Side-chain replacements in a minibinder against a bacterial SpoVG family protein

The target was a bacterial SpoVG family protein with the sequence: MATTKKKQQETTTPQVEARIDRLVDGDFKTKAFASATIGGAFAVHGIRVIESDKGRFISMPQDSYKKNGETKYNDTFHAITAEARNALVDAVNDAYEQKLQEQQEQKGDAPDQAMSQQM

The starting minibinder had the sequence: QSFAALMEKYKIPEGLYKSARSLYREMVKNGLTDKMIEEFMSRFAKIAKENGGKVAMNVTFRAEDVAIDMIQRRKAELAAAAQ

Here is the predicted structure of the unmutated complex.
Amino acid sequence: MATTKKKQQETTTPQVEARIDRLVDGDFKTKAFASATIGGAFAVHGIRVIESDKGRFISMPQDSYKKNGETKYNDTFHAITAEARNALVDAVNDAYEQKLQEQQEQKGDAPDQAMSQQM
Amino acid sequence: QSFAALMEKYKIPEGLYKSARSLYREMVKNGLTDKMIEEFMSRFAKIAKENGGKVAMNVTFRAEDVAIDMIQRRKAELAAAAQ
């Protein structure tokens, strides 16, 4: 019993940080392109923030190749545990929402001392 | 050129009309020229053909990538001309 692999199922998810490389304006399903840093050591590019009729989700980077004249696509990166998937999704969504807020503050003009957080 | 004429000219599969219409509207809204829109439709048709003419999310996202890039370039051109 004590020698089972129970601890391996509770492995720690590596730290995930995300950043928005750019926002996409217009009526597109893709709303942003993002990158993630995994465990402070690996970078993943080509992540997309998608908003559709089904809601918002994060699309993984894909590779393409031809087979019998048809183009096929495969994910080149994906999470294999629910905890890792949630960490990645949360990091990307948080970065996206922060980027949108920064964009709105720039359009809101003078982000001056009218903000009273100091006082 | 009308959207219907573009679909016939470039033989866009009917299953992709919804995506093509959405991208067409965005390109018109952002001031792309008729020539740029035809270039897009040519590329879209090629992407669709390379995927067997089937509706797939990858086809849609690849077509969006092309449109986003073309629109971004067009916005930069218009901004430069306004200076």

Every structure and binding effect described here was computed, not measured.

1. In the presence of the replacement Glu64 to Lys, predicted binding appeared diminished relative to the starting design, which remained the parent. Glu64, in helix 4, had rested against target Phe28 and Lys29 and hydrogen-bonded to the backbone of Lys29 and Thr30 and to the Thr30 side chain. The candidate could not be placed reliably, but lysine presumably could not accept hydrogen bonds as the carboxylate had.

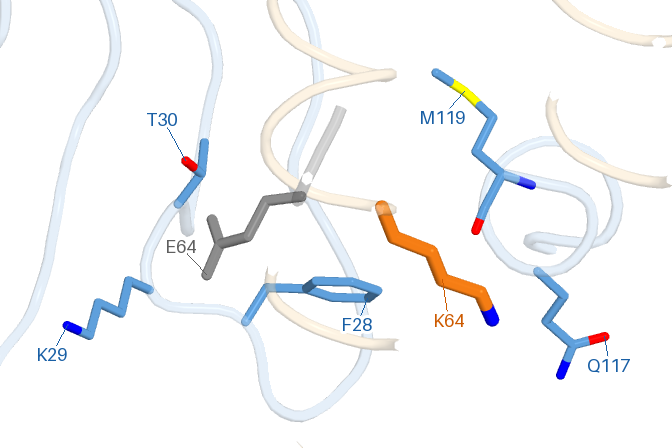
Glu64 to Lys, with the old side chain gray, the new one orange, and target residues including Phe28, Lys29 and Thr30 blue. Dashes in these pictures mark polar contacts in a single prediction; the text follows the consensus of the predictions, so the two can differ.

2. With Glu64 to Leu in place, the binder was predicted to underperform the parent. Its position on the target was uncertain, so no new contacts could be assigned. Leucine offered nonpolar surface but no hydrogen-bonding group, suggesting that packing alone was insufficient beside this target loop.

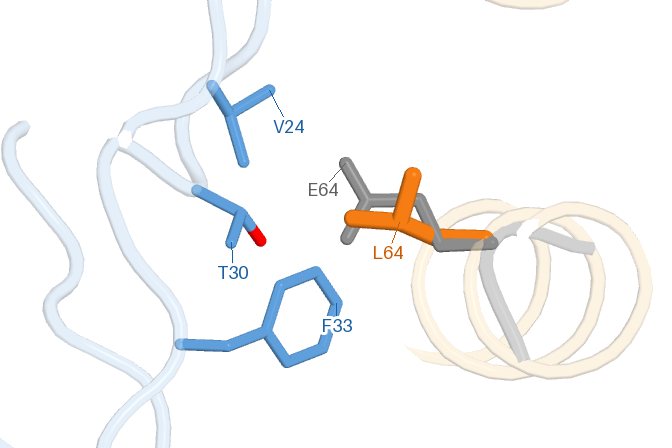
Glu64 to Leu, with the old binder laid onto the new pose and target Val24, Thr30 and Phe33 drawn.

3. Binding was next modelled for Glu26 to Phe, and the result was a loss relative to the parent. From helix 2, Glu26 had lain along target Gly26, Asp27 and Phe28 and hydrogen-bonded to the Asp27 backbone. No dependable arrangement emerged for the candidate. An aromatic ring could not supply that bond, which may account for the loss.

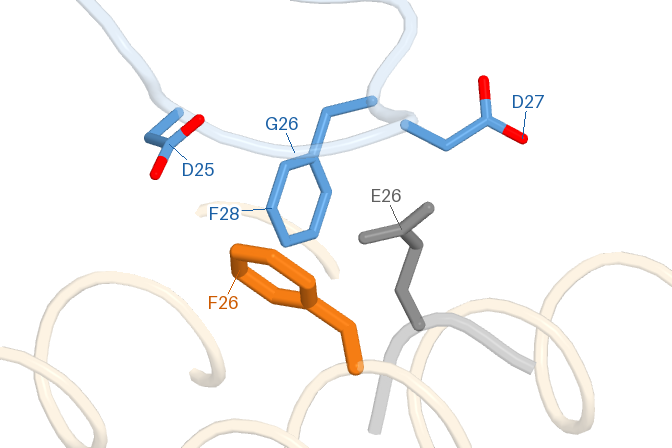
Glu26 to Phe, shown with target Asp25, Gly26, Asp27 and Phe28.

4. With Glu50 to Ser, Phe61 to Trp and Arg62 to Val together, the computed affinity fell. Glu50, in helix 3, had formed a salt bridge with target Lys66 and a backbone hydrogen bond with target Thr71. In helix 4, Phe61 had contacted target Ile50, and Arg62 target Tyr73. The new complex was too uncertain to interpret, and the loss could not be assigned to any single replacement.

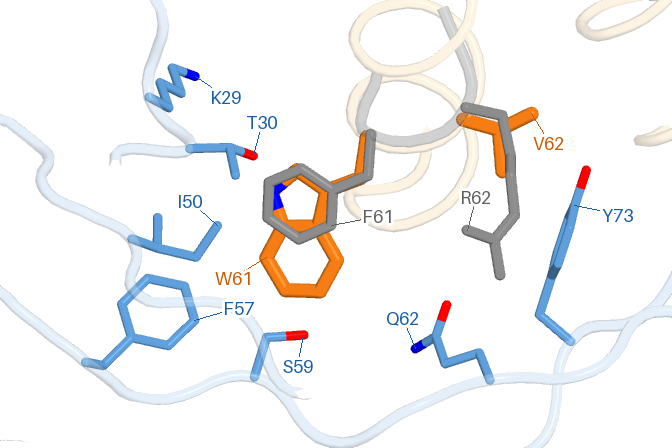
Phe61 to Trp and Arg62 to Val, with target residues including Ile50, Phe57, Gln62 and Tyr73.

5. Given Ser19 to Asp, the candidate was expected to surpass the parent in binding. Ser19, in helix 2, had made no consistent contact, whereas aspartate formed a salt bridge with target Lys29. Pairing a negative charge with this loop lysine probably explained the gain, and the candidate became the parent.

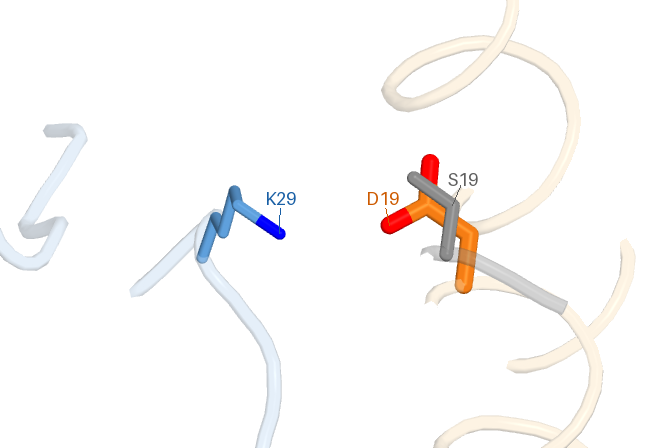
Ser19 to Asp, shown with target Lys29.

6. In the presence of Glu64 to Ser, predicted binding appeared greatly diminished against the new parent. The binder had no well-defined placement. Although serine can form hydrogen bonds, it was uncharged and probably too short to reach target Lys29 and Thr30 as glutamate had.

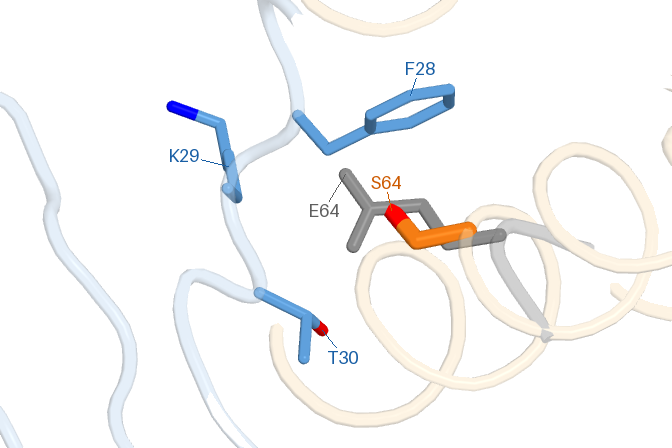
Glu64 to Ser, shown with target Phe28, Lys29 and Thr30.

7. With Glu64 to Met in place, the binder was predicted to underperform the parent by a wide margin. Its contacts again could not be established. Methionine had comparable length and flexibility to glutamate, so the result suggested that the target loop at Lys29 and Thr30 required the carboxylate as well as the reach.

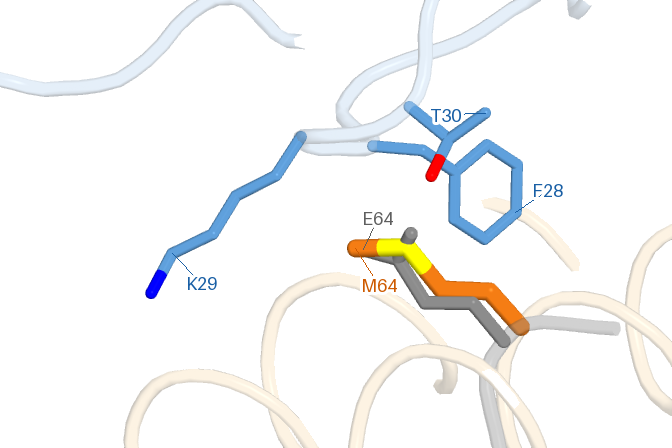
Glu64 to Met, shown with target Phe28, Lys29 and Thr30.

8. When binding was modelled for Phe61 to Leu, the result was a large gain over the parent. Leucine kept the contact with target Ile50, a strand residue. Elsewhere, binder Met57 and Thr60 came to rest against target Lys29, and binder Ser22 hydrogen-bonded to the backbone of target Asp27. The smaller hydrophobic side chain may have let the binder settle closer to the target loop. This replacement was carried forward.

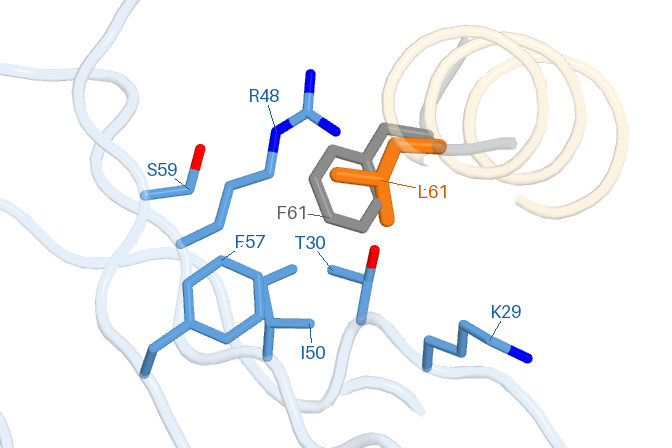
Phe61 to Leu, with target residues including Lys29, Arg48, Ile50 and Phe57.

9. With Glu64 to Trp, the computed affinity fell steeply, and no trustworthy complex was obtained. The bulky indole was unlikely to reproduce the hydrogen bonds of glutamate to target Lys29 and Thr30. As with lysine, leucine, serine and methionine, loss of the carboxylate was the simplest explanation.

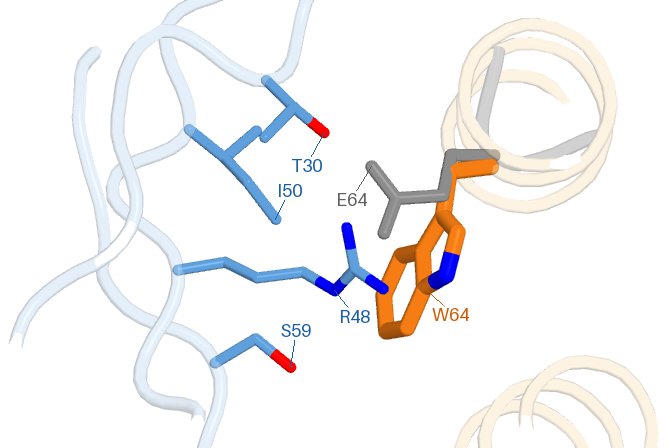
Glu64 to Trp, with the old binder laid onto the new pose and target Thr30, Arg48, Ile50 and Ser59 drawn.

10. Given Glu50 to Asp, the candidate was expected to bind better than the parent, and it took the parent's place. The shorter acid retained the salt bridge with target Lys66 and the backbone bond with target Thr71. However, binder Ser22 lost its hydrogen bonds to target Asp27, and binder Lys46 approached the similarly charged target Lys66. The contacts therefore did not explain the gain.

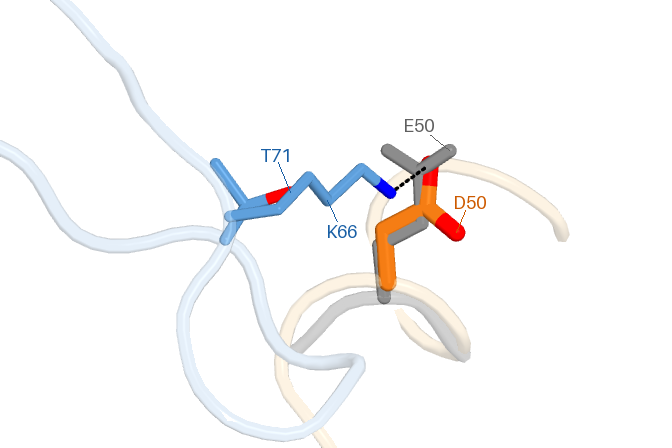
Glu50 to Asp, shown with target Lys66 and Thr71.

11. In the presence of Asn58 to Leu, predicted binding appeared essentially unaffected, and the parent was kept. Asn58, in helix 4, had leaned on target Tyr73, while leucine found no steady partner. Binder Asp50 also shifted from target Lys66 toward the negatively charged Glu70 and altered its hydrogen bonding to target Thr71. The original contacts thus seemed dispensable, or their loss was offset.

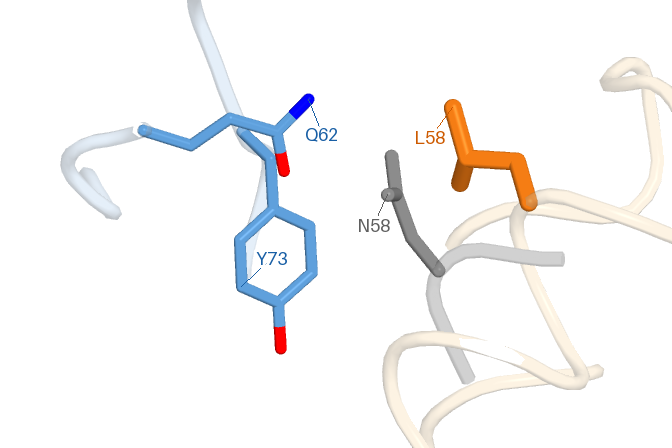
Asn58 to Leu, shown with target Gln62 and Tyr73.

12. With Leu23 to Met, Gly31 to Lys and Gln72 to Glu in place, the binder was predicted to outperform the parent. Met23, in helix 2, preserved the contact with target Phe28, and loop position 31 still had no regular partner. In helix 4, Glu72 turned a hydrogen bond with target Arg22 into a salt bridge. Binder Ser22, Ile68 and Ile71 gained contacts with target Asp27, Thr30 and Phe28, respectively. The charge pair and added packing were plausible contributors, but no replacement was tested alone. All three were carried forward.

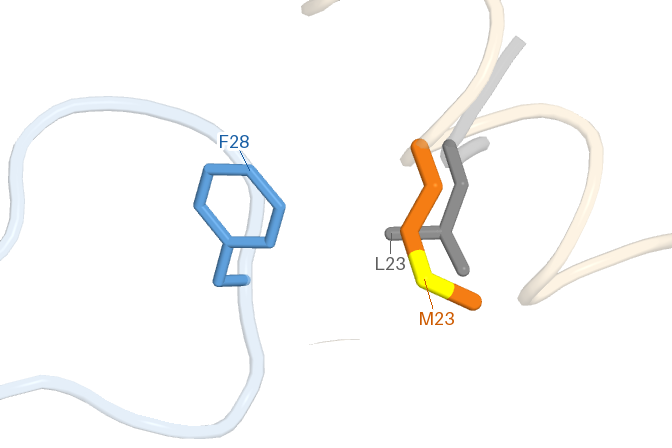
Leu23 to Met, shown with target Phe28.

13. Binding was then modelled for Gly52 to Ser, Glu64 to Gly and Glu72 to Leu, giving a large loss relative to the parent. Loop position 52 lost a glancing contact with target Glu70. Gly64 only grazed target Phe28 and lacked the bonds to Lys29 and Thr30, while Leu72 merely brushed target Arg22. Binder Ala67 met target Phe28, but binder Ile68 left target Thr30. Earlier candidates made removal of Glu64 a likely contributor, although its share was not isolated.

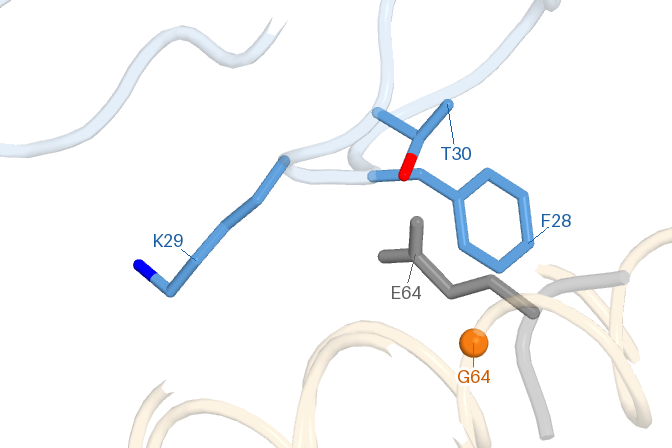
Glu64 to Gly, shown with target Phe28, Lys29 and Thr30.

14. With Asp50 to Tyr, Asn51 to Gln and Thr60 to Gln, the predicted affinity dropped. Tyr50 exchanged the backbone bond with target Thr71 for faint contacts in that region. Neighbouring Gln51 hydrogen-bonded to the Thr71 backbone, where asparagine had only skimmed the target, and Gln60 replaced packing against target Lys29 with a hydrogen bond. Binder Lys18 lost its salt bridge with target Asp53. The new bonds apparently did not compensate for those lost.

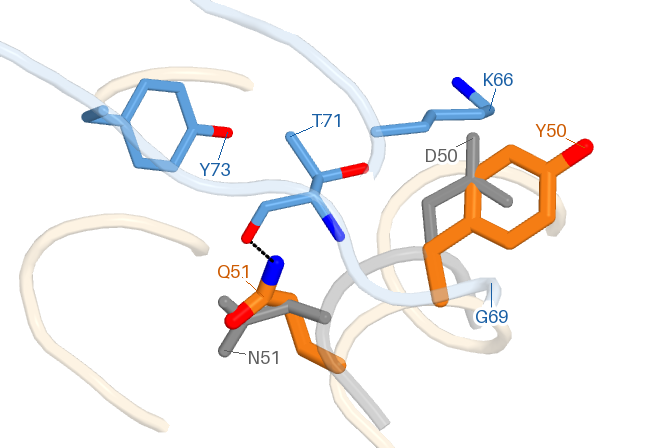
Asp50 to Tyr and Asn51 to Gln, shown with target Lys66, Gly69, Thr71 and Tyr73.

15. Given Met23 to Tyr, Ile47 to Tyr and Arg62 to Tyr, the candidate was expected to fall far short of the parent in binding. Tyr23 stayed against target Phe28, joined by binder Ala67, and Tyr47 in helix 3 newly engaged target Thr71 and Tyr73. Tyr62 removed a positive charge near target Arg48 but gave up the arginine's contacts with target Gln62 and Tyr73. Binder Asp50 also lost its bond to target Thr71, and binder Thr60 its contact with target Lys29. Together, the large rings may have disturbed the fit.

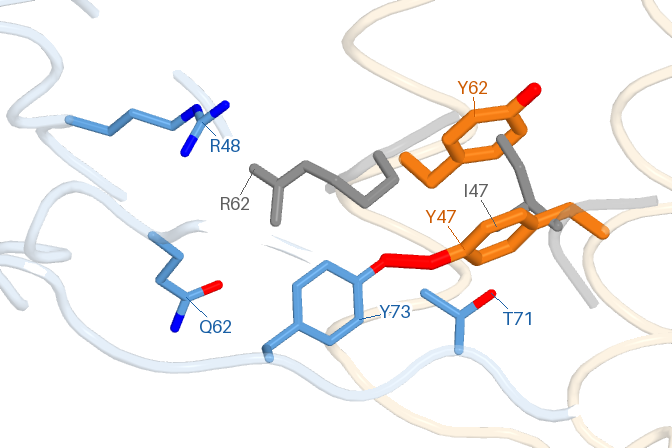
Arg62 to Tyr and Ile47 to Tyr, shown with target Arg48, Gln62, Thr71 and Tyr73.

16. In the presence of Gly52 to Pro, predicted binding appeared about the same, and the parent was retained. Proline lost the marginal contact of this loop position with target Glu70. Binder Lys46 gained a hydrogen bond to the backbone of target Gly69, while binder Asp50 lost its bond to target Thr71 and moved against the acidic Glu70. These changes may have balanced out or mattered little.

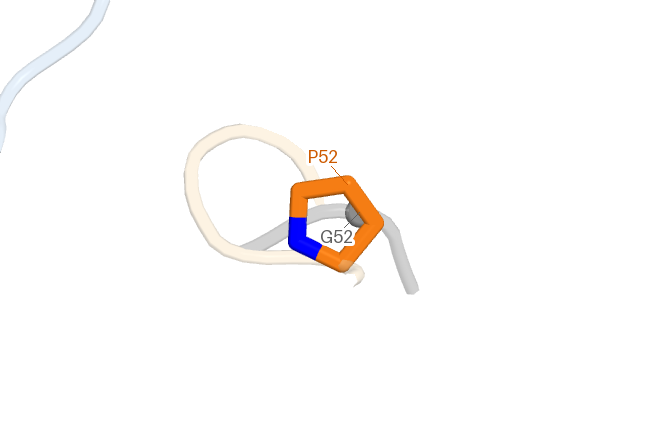
Gly52 to Pro, with the old binder laid onto the new pose and no target residue near enough to draw.

The best design overall was candidate 12, which was predicted to bind far better than the start and had a confidently modelled interface. It carried Ser19 to Asp, Leu23 to Met, Gly31 to Lys, Glu50 to Asp, Phe61 to Leu and Gln72 to Glu.

Its sequence was: QSFAALMEKYKIPEGLYKDARSMYREMVKNKLTDKMIEEFMSRFAKIAKDNGGKVAMNVTLRAEDVAIDMIERRKAELAAAAQ

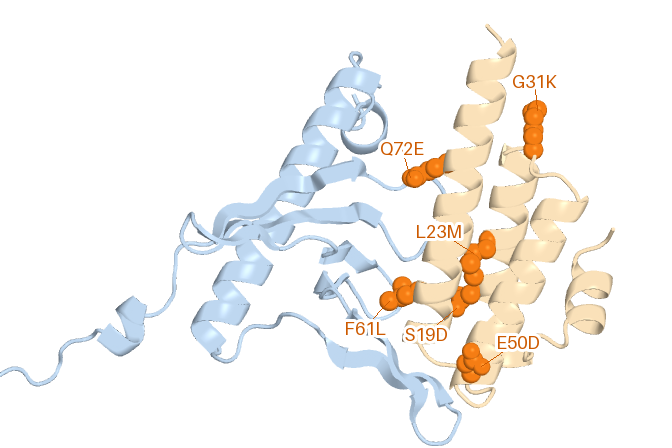
The final complex, with the target pale blue, the binder pale orange and side chains differing from the start as orange spheres.

Taken together, the predictions favored a binder whose helices 2 and 4 engaged the target loop from Val24 to Thr30. The clearest preference was for glutamate at binder position 64, hydrogen-bonded to target Lys29 and Thr30, with Glu26 also preferred over phenylalanine. Acidic side chains at binder positions 19, 65 and 72 paired with target Lys29, Arg48 and Arg22, although only position 19 was tested alone. Hydrophobic side chains at 23, 68 and 71 gathered around target Phe28, and leucine was strongly favored over phenylalanine at 61, facing target Ile50. Aspartate did best at binder position 50, where only the backbone bond to target Thr71 persisted in the final design, while positions 52 and 58 tolerated the single replacements tried. The predictions argued against removing the carboxylate at 64 and against adding aromatic bulk at the interface, since every candidate with either change fared worse, though several carried other replacements too.